Client: How does a nanobody grip a surface where exposed tryptophans and prolines lie beside both acidic and basic side chains? My target is an M67 family metallopeptidase from Gemmatimonadota.

Target sequence: MRIPASAFELIRGETERAYPHECCGALLGRLRDGAAREVVRVVPLANARASERERRYLIEPGTIRALDEQARADGLEILGFYHSHPEHAPLPSAFDGEHAWPWYTYLIVAVRNGVAGEARAWVLAGDRTRFQAEELVILQEAT

Starting nanobody: EVQLVESGGGLVQAGGSLRLSCVASGITDGLYNAAWYRQPPGNERDWVATIILQRTQYADSVKGRFTVSRDNAKNTLYLQMNSLEPEDTATYYCWDYERKIWGQGTLVTVSS

Predicted complex (target, then binder):
Amino acid sequence: MRIPASAFELIRGETERAYPHECCGALLGRLRDGAAREVVRVVPLANARASERERRYLIEPGTIRALDEQARADGLEILGFYHSHPEHAPLPSAFDGEHAWPWYTYLIVAVRNGVAGEARAWVLAGDRTRFQAEELVILQEAT
Amino acid sequence: EVQLVESGGGLVQAGGSLRLSCVASGITDGLYNAAWYRQPPGNERDWVATIILQRTQYADSVKGRFTVSRDNAKNTLYLQMNSLEPEDTATYYCWDYERKIWGQGTLVTVSS
Repeated sequence: MRIPASAFELIRGETERAYPHECCGALLGRLRDGAAREVVRVVPLANARASERERRYLIEPGTIRALDEQARADGLEILGFYHSHPEHAPLPSAFDGEHAWPWYTYLIVAVRNGVAGEARAWVLAGDRTRFQAEELVILQEAT
Repeated sequence: EVQLVESGGGLVQAGGSLRLSCVASGITDGLYNAAWYRQPPGNERDWVATIILQRTQYADSVKGRFTVSRDNAKNTLYLQMNSLEPEDTATYYCWDYERKIWGQGTLVTVSS
């Protein structure tokens, strides 16, 4: 997944502001030559899940469908989603695996002591047996 | 109550084609995140194809031969199966990832 530095910093800022809670959102953009996923727009989304423990994220399927329609009207598509892991590594949890949609990139940002840390990108296999690491490239924008 | 009902299975010769249907009842918001699985005789249930919004994915064993599609006006998921091989013999199930329900299955038998 290729993401502009400005978009990545917007995500990191949101993950810090939401700490100690999880935040989430959608990554909109285009498929490039060789099926590279290029992010154009970041859309913060309301977390549909309230949990007393770890405060796990969940995005309502109806919200995802409505966003897909709007994105396509703008000549974009959903490439994936992001969420934060307060005080945990940027690795998919069992909950992430149970609720993830195959094909989409899941960008996970670790947040330690209120500071955004390492981010990793993951794709759930179509058979749902494992997440595969996806290369994450932060694009420096031209002036 | 939500139910998925598969149909279109049967006996077909190798090299033939079948189209499976999975009709969803009791839903109001369509089949947007759904899949086909198959269970060969005496084996575990294997993933075949997934349709998610506008995206499709296929198991390597069926890629280029099978096509998954959807008609949300009819709440129906389809699997077009071409160039069938004896190894495709199985009970085929549809799965709704959002509602976490299985259909009852439809038997496909491919004779050599």

Consultant: It has to cover the rings while accommodating both kinds of charge. All structures and binding effects discussed here are computed, not measured. Numbering runs sequentially along each chain, without an antibody scheme.

Client: What does Gln57→Glu do in the binder's CDR2?

Consultant: Predicted binding is reduced. Either side chain rests against target Trp103, so the contacts don't explain the loss. The starting design remains the incumbent, the best so far, on which each variant is built.

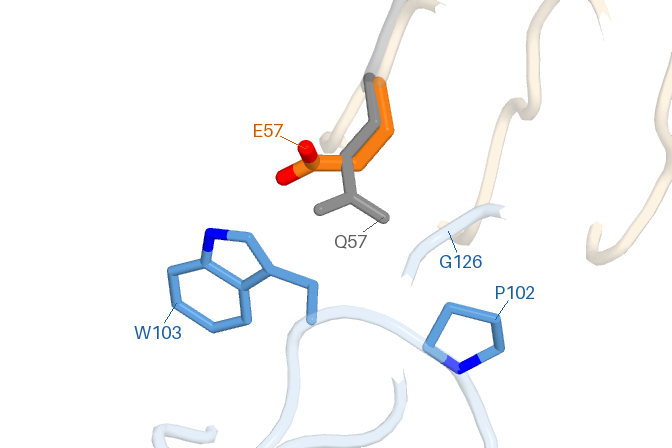
Gln57→Glu near target Pro102, Trp103 and Gly126, with the old side chain gray, the new orange and target residues blue. Throughout, dashed lines are the polar contacts of just the one model drawn; the description keeps to bonds found in a majority of the models.

Client: And Glu98→Asp, in CDR3?

Consultant: It outperforms in silico and becomes the incumbent. The shorter acid still meets target Pro61 but gives up packing against Trp101 and a salt bridge to Arg65. Meanwhile binder Leu53 reaches target Ile64, and binder Tyr97 reaches Trp101, so better nonpolar contact nearby may repay the loss.

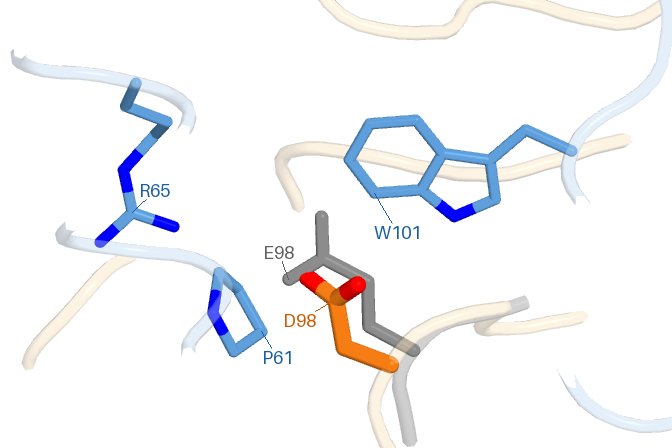
Glu98→Asp beside target Pro61, Arg65 and Trp101.

Client: What about Gln54→Arg in CDR2?

Consultant: It is predicted to weaken binding. Arginine adds a salt bridge to target Asp68 and a hydrogen bond to the Leu76 backbone. However, it puts positive charge against target Arg72, where glutamine is neutral, and repulsion may offset those gains.

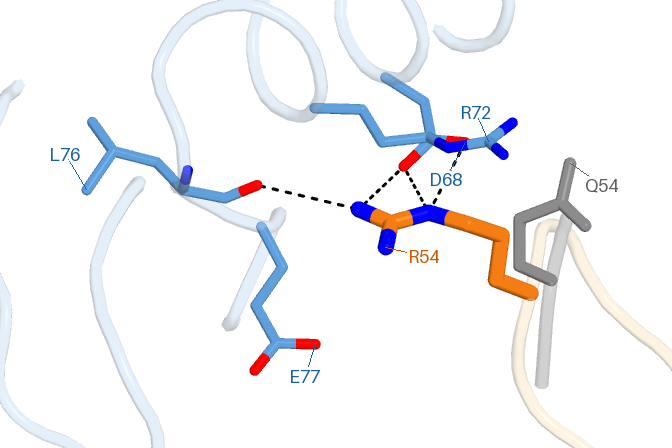
Gln54→Arg among target Asp68, Arg72, Leu76 and Glu77.

Client: Next door, Arg55→His?

Consultant: That is a poorer predicted binder. Histidine removes a like-charge pairing with target Arg72 and stays against Trp103, but loses Tyr104 and trades the Glu77 salt bridge for a hydrogen bond. Binder Leu53 also leaves target Arg65 and Trp101, which may contribute.

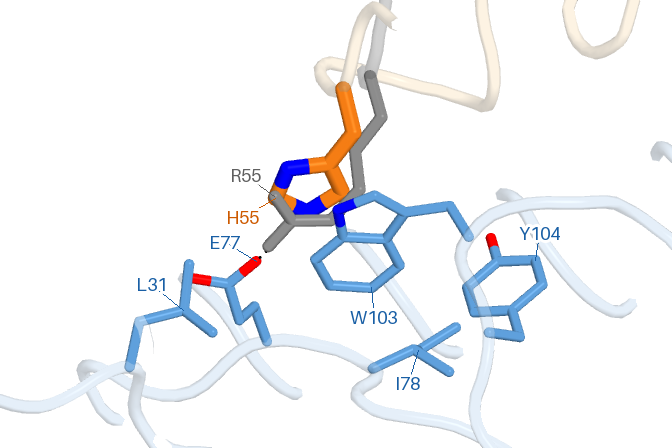
Arg55→His with target Glu77, Trp103 and Tyr104.

Client: And together, Gln54→Arg/Arg55→His?

Consultant: The pair underperforms in silico. Arg54 bridges to target Asp68 and His55 hydrogen-bonds to Glu77, but the possible liabilities persist: positive charge beside target Arg72, and the same contacts lost by binder Leu53.

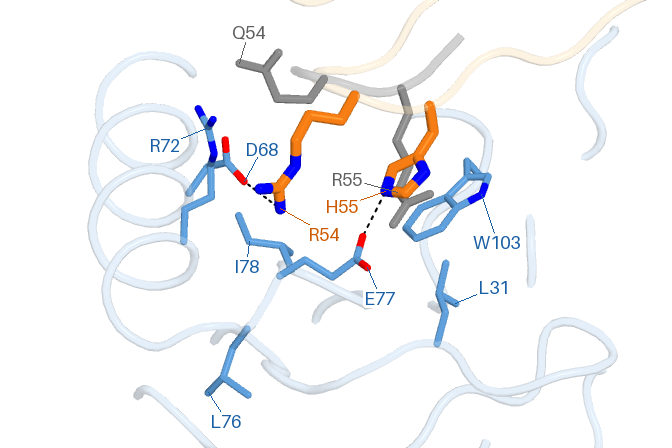
Gln54→Arg/Arg55→His near target Asp68, Arg72, Glu77 and Trp103.

Client: How does Asn33→His/Gln57→His fare, spanning CDR1 and CDR2?

Consultant: It is predicted to diminish binding. His57 keeps glutamine's contact with target Trp103, while His33 adds contact with Ile64 and hydrogen bonds to Trp101 and Tyr104. Yet binder Ile52 and Leu53 both lose Trp101, so the new ring may displace useful packing.

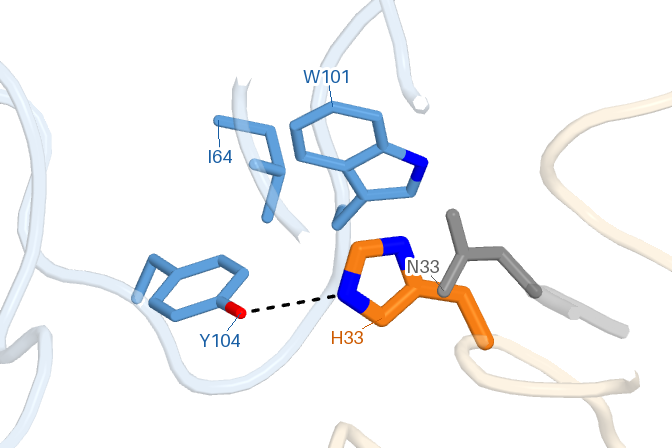
Asn33→His beside target Ile64, Trp101 and Tyr104.

Client: What of Tyr32→Asp/Gln54→Arg/Arg55→His/Tyr97→Met, across all three loops?

Consultant: Predicted binding is improved, and all four edits carry forward. Where Tyr32 simply leans on target Arg65, aspartate forms a salt bridge. Met97 keeps tyrosine's contacts with target Pro102 and Arg128, though not Trp101. Arg54 and His55 engage the same partners as in the unsuccessful pair, which suggests that Asp32, Met97 or both make the difference, possibly in concert with them.

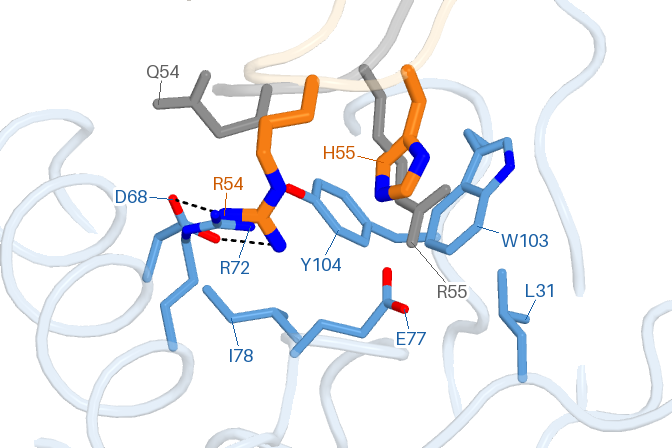
Gln54→Arg/Arg55→His facing target Asp68, Arg72, Glu77, Trp103 and Tyr104.

Client: Then Arg54→Leu/Lys100→Trp, in CDR2 and CDR3?

Consultant: This variant is a poorer predicted binder. Leucine still touches target Arg72 but cannot bridge to Asp68. Tryptophan lies against the target's Glu98, giving up lysine's hydrogen bond to that backbone. Both edits remove like-charge pairings, with target Arg72 and Arg128, but the lost polar bonds may matter more.

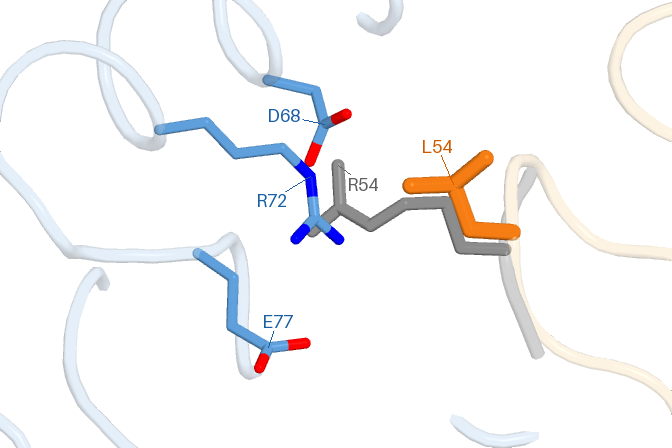
Arg54→Leu near target Asp68, Arg72 and Glu77.

Client: What happens with Gly30→Ser in CDR1?

Consultant: Predicted binding is essentially unchanged, so glycine stays. Serine hydrogen-bonds to target Arg65, which glycine only grazes, but the backbone of binder Asp29 loses its own bond to that arginine. It looks like an even exchange.

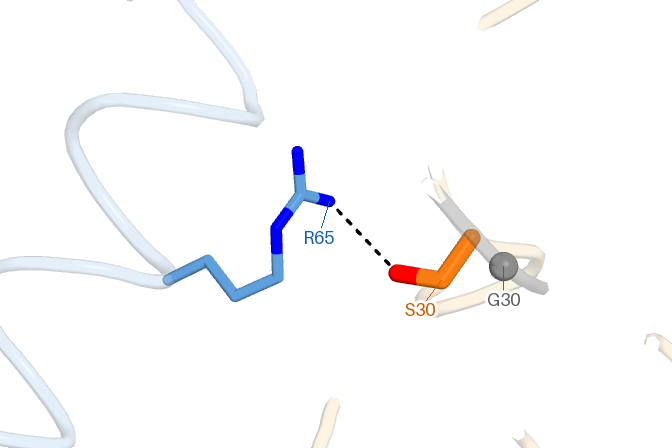
Gly30→Ser beside target Arg65.

Client: And Asp32→Glu/Leu53→Arg/Arg54→Leu/Trp95→Phe, involving every CDR?

Consultant: The combination is predicted to weaken binding. Arg53 takes over the salt bridge to target Asp68, again close to Arg72. But Glu32 loses the bridge to target Arg65, Leu54 finds no steady partner, and Phe95 lacks tryptophan's contact with target Arg128. No single edit can be blamed.

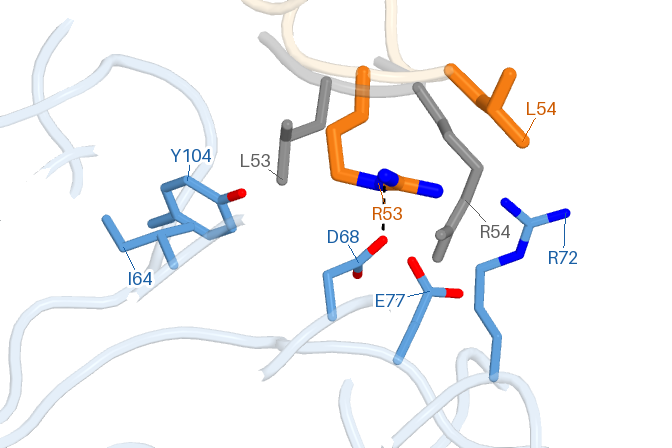
Leu53→Arg/Arg54→Leu among target Ile64, Asp68, Arg72 and Glu77.

Client: How about Asn33→Tyr/Arg54→Tyr/Gln57→Arg/Asp98→Pro?

Consultant: It underperforms the incumbent in silico. Tyr33 reaches target Pro61 and Ile64, and Arg57 pairs with Glu77. However, Tyr54 forfeits the Asp68 bridge, and Pro98 lacks the hydrogen bond that the incumbent's Asp98 makes to target Trp101. The nanobody also shifts, and its framework Trp47 loses a bond to the target's Gly126 backbone.

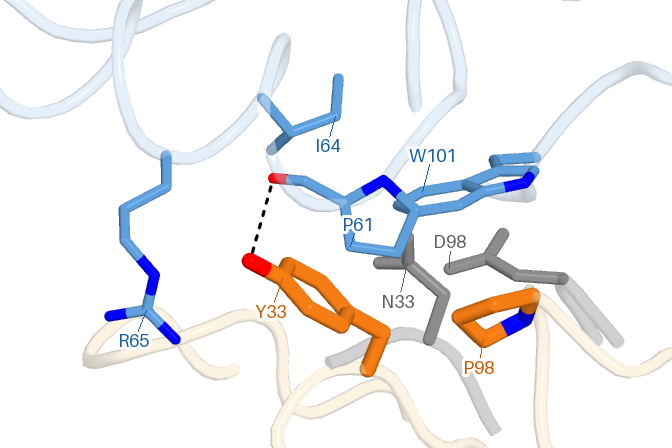
Asn33→Tyr/Asp98→Pro with target Pro61, Ile64, Arg65 and Trp101.

Client: What does Arg54→Pro/Asp98→Gly do?

Consultant: Predicted binding is sharply reduced. The salt bridge to target Asp68 and the hydrogen bond to Trp101 both vanish, and the replacements scarcely reach the target. Proline restricts a backbone while glycine loosens it, so loop shape may suffer too.

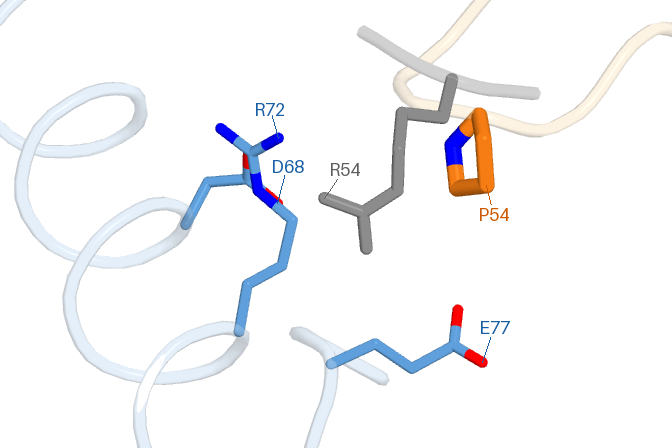
Arg54→Pro near target Asp68, Arg72 and Glu77.

Client: And Asn33→Lys/Arg54→Pro?

Consultant: Predicted binding stays about level, and the incumbent stands. Proline again loses target Asp68, while Lys33 keeps Trp101 and adds Tyr104. Either lysine compensates, or the previous variant's large drop owes much to Gly98.

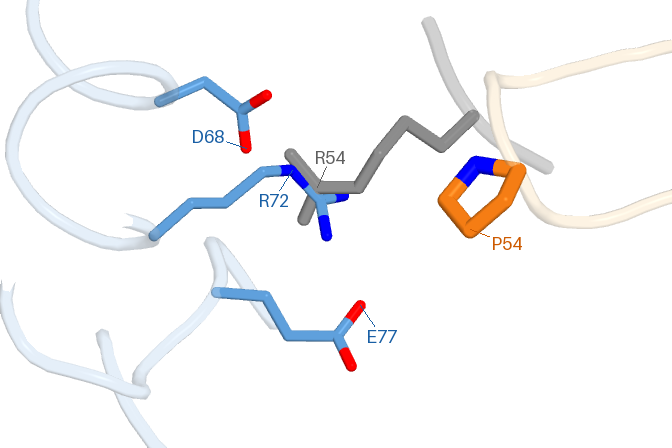
Arg54→Pro alongside target Asp68, Arg72 and Glu77.

Client: What about Ile52→Arg in CDR2?

Consultant: It is a far poorer predicted binder. Arginine retains target Trp101, Pro102 and Tyr104, adding Trp103 and a bond to the Pro102 backbone. But binder Trp47 and Thr50 both lose their hydrogen bonds to target Gly126. A long, charged side chain probably fits badly among these rings and disturbs its neighbours.

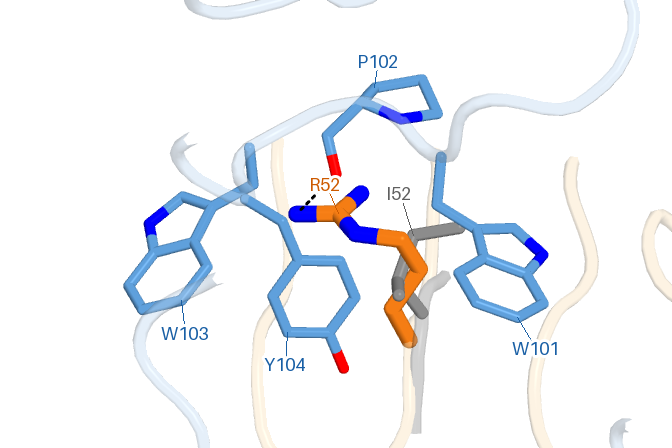
Ile52→Arg against target Trp101, Pro102, Trp103 and Tyr104.

Client: And Asn33→Ala/Ile52→Val?

Consultant: These edits are predicted to boost binding, giving a new incumbent. Both smaller side chains keep their predecessors' contacts, while binder Asp32 and Leu53 gain target Trp101, and binder Thr50 gains Pro102. Less bulk may let the loops settle closer, though neither edit is isolated.

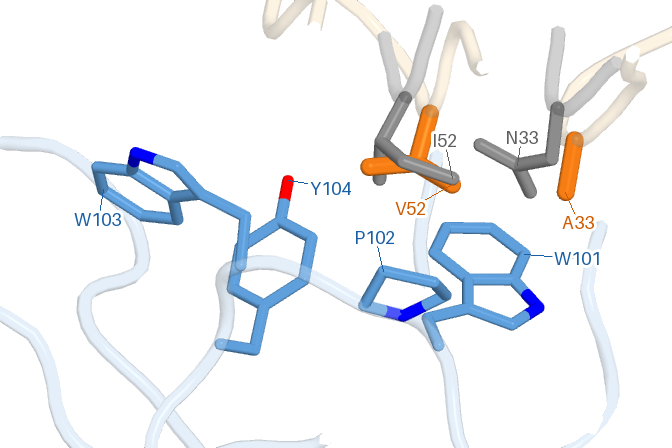
Asn33→Ala/Ile52→Val against target Trp101, Pro102, Trp103 and Tyr104.

Client: What does Asp29→Phe do in CDR1?

Consultant: It leaves predicted binding much the same and is not kept. Phenylalanine swaps a glancing contact with target Arg65 for packing against Pro61, with no evident benefit.

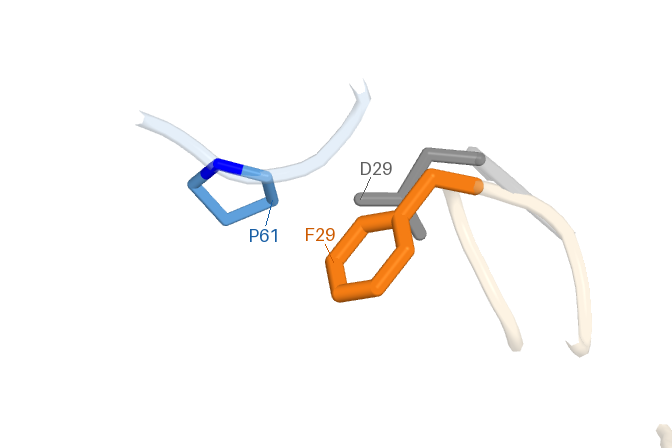
Asp29→Phe beside target Pro61.

Client: Which design is best overall?

Consultant: The one carrying Tyr32→Asp/Asn33→Ala/Ile52→Val/Gln54→Arg/Arg55→His/Tyr97→Met/Glu98→Asp. It is a far better predicted binder than the start, with a confidently modelled interface.

Its sequence: EVQLVESGGGLVQAGGSLRLSCVASGITDGLDAAAWYRQPPGNERDWVATIVLRHTQYADSVKGRFTVSRDNAKNTLYLQMNSLEPEDTATYYCWDMDRKIWGQGTLVTVSS

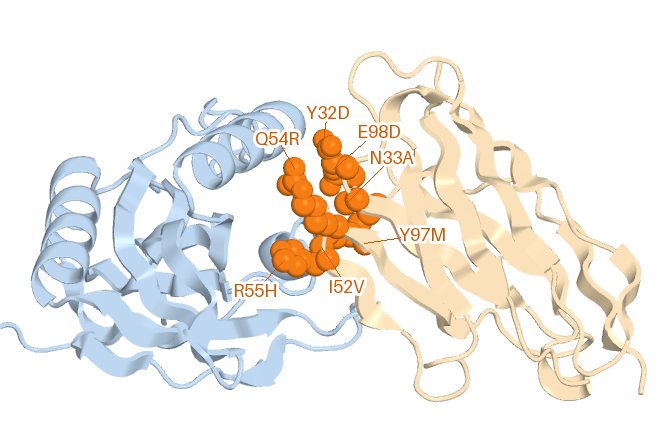
The final complex, with the target pale blue, the binder pale orange and side chains that differ from the start as orange spheres.

Client: So what does this target want from a binder?

Consultant: The predictions favor compact nonpolar side chains around target Trp101 and Pro102: binder Ala33 and Val52 together, supported by Leu53 and Met97. Short acids suit binder positions 32 and 98, where Asp32 pairs with target Arg65 and Asp98 hydrogen-bonds to Trp101.

Around that core, binder His55 and Gln57 cover target Trp103, binder Trp47 and Thr50 hold the target's Gly126 backbone, and binder Trp95 meets target Arg128. Binder Arg54 bridges to target Asp68, but it and His55 are favored only alongside other edits.

The predictions argue against arginine at binder position 52 and glutamate at 57 and, less certainly, against rings at 33 or glycine and proline at 98. They often disfavor a new salt bridge or hydrogen bond when neighbouring contacts are lost with it.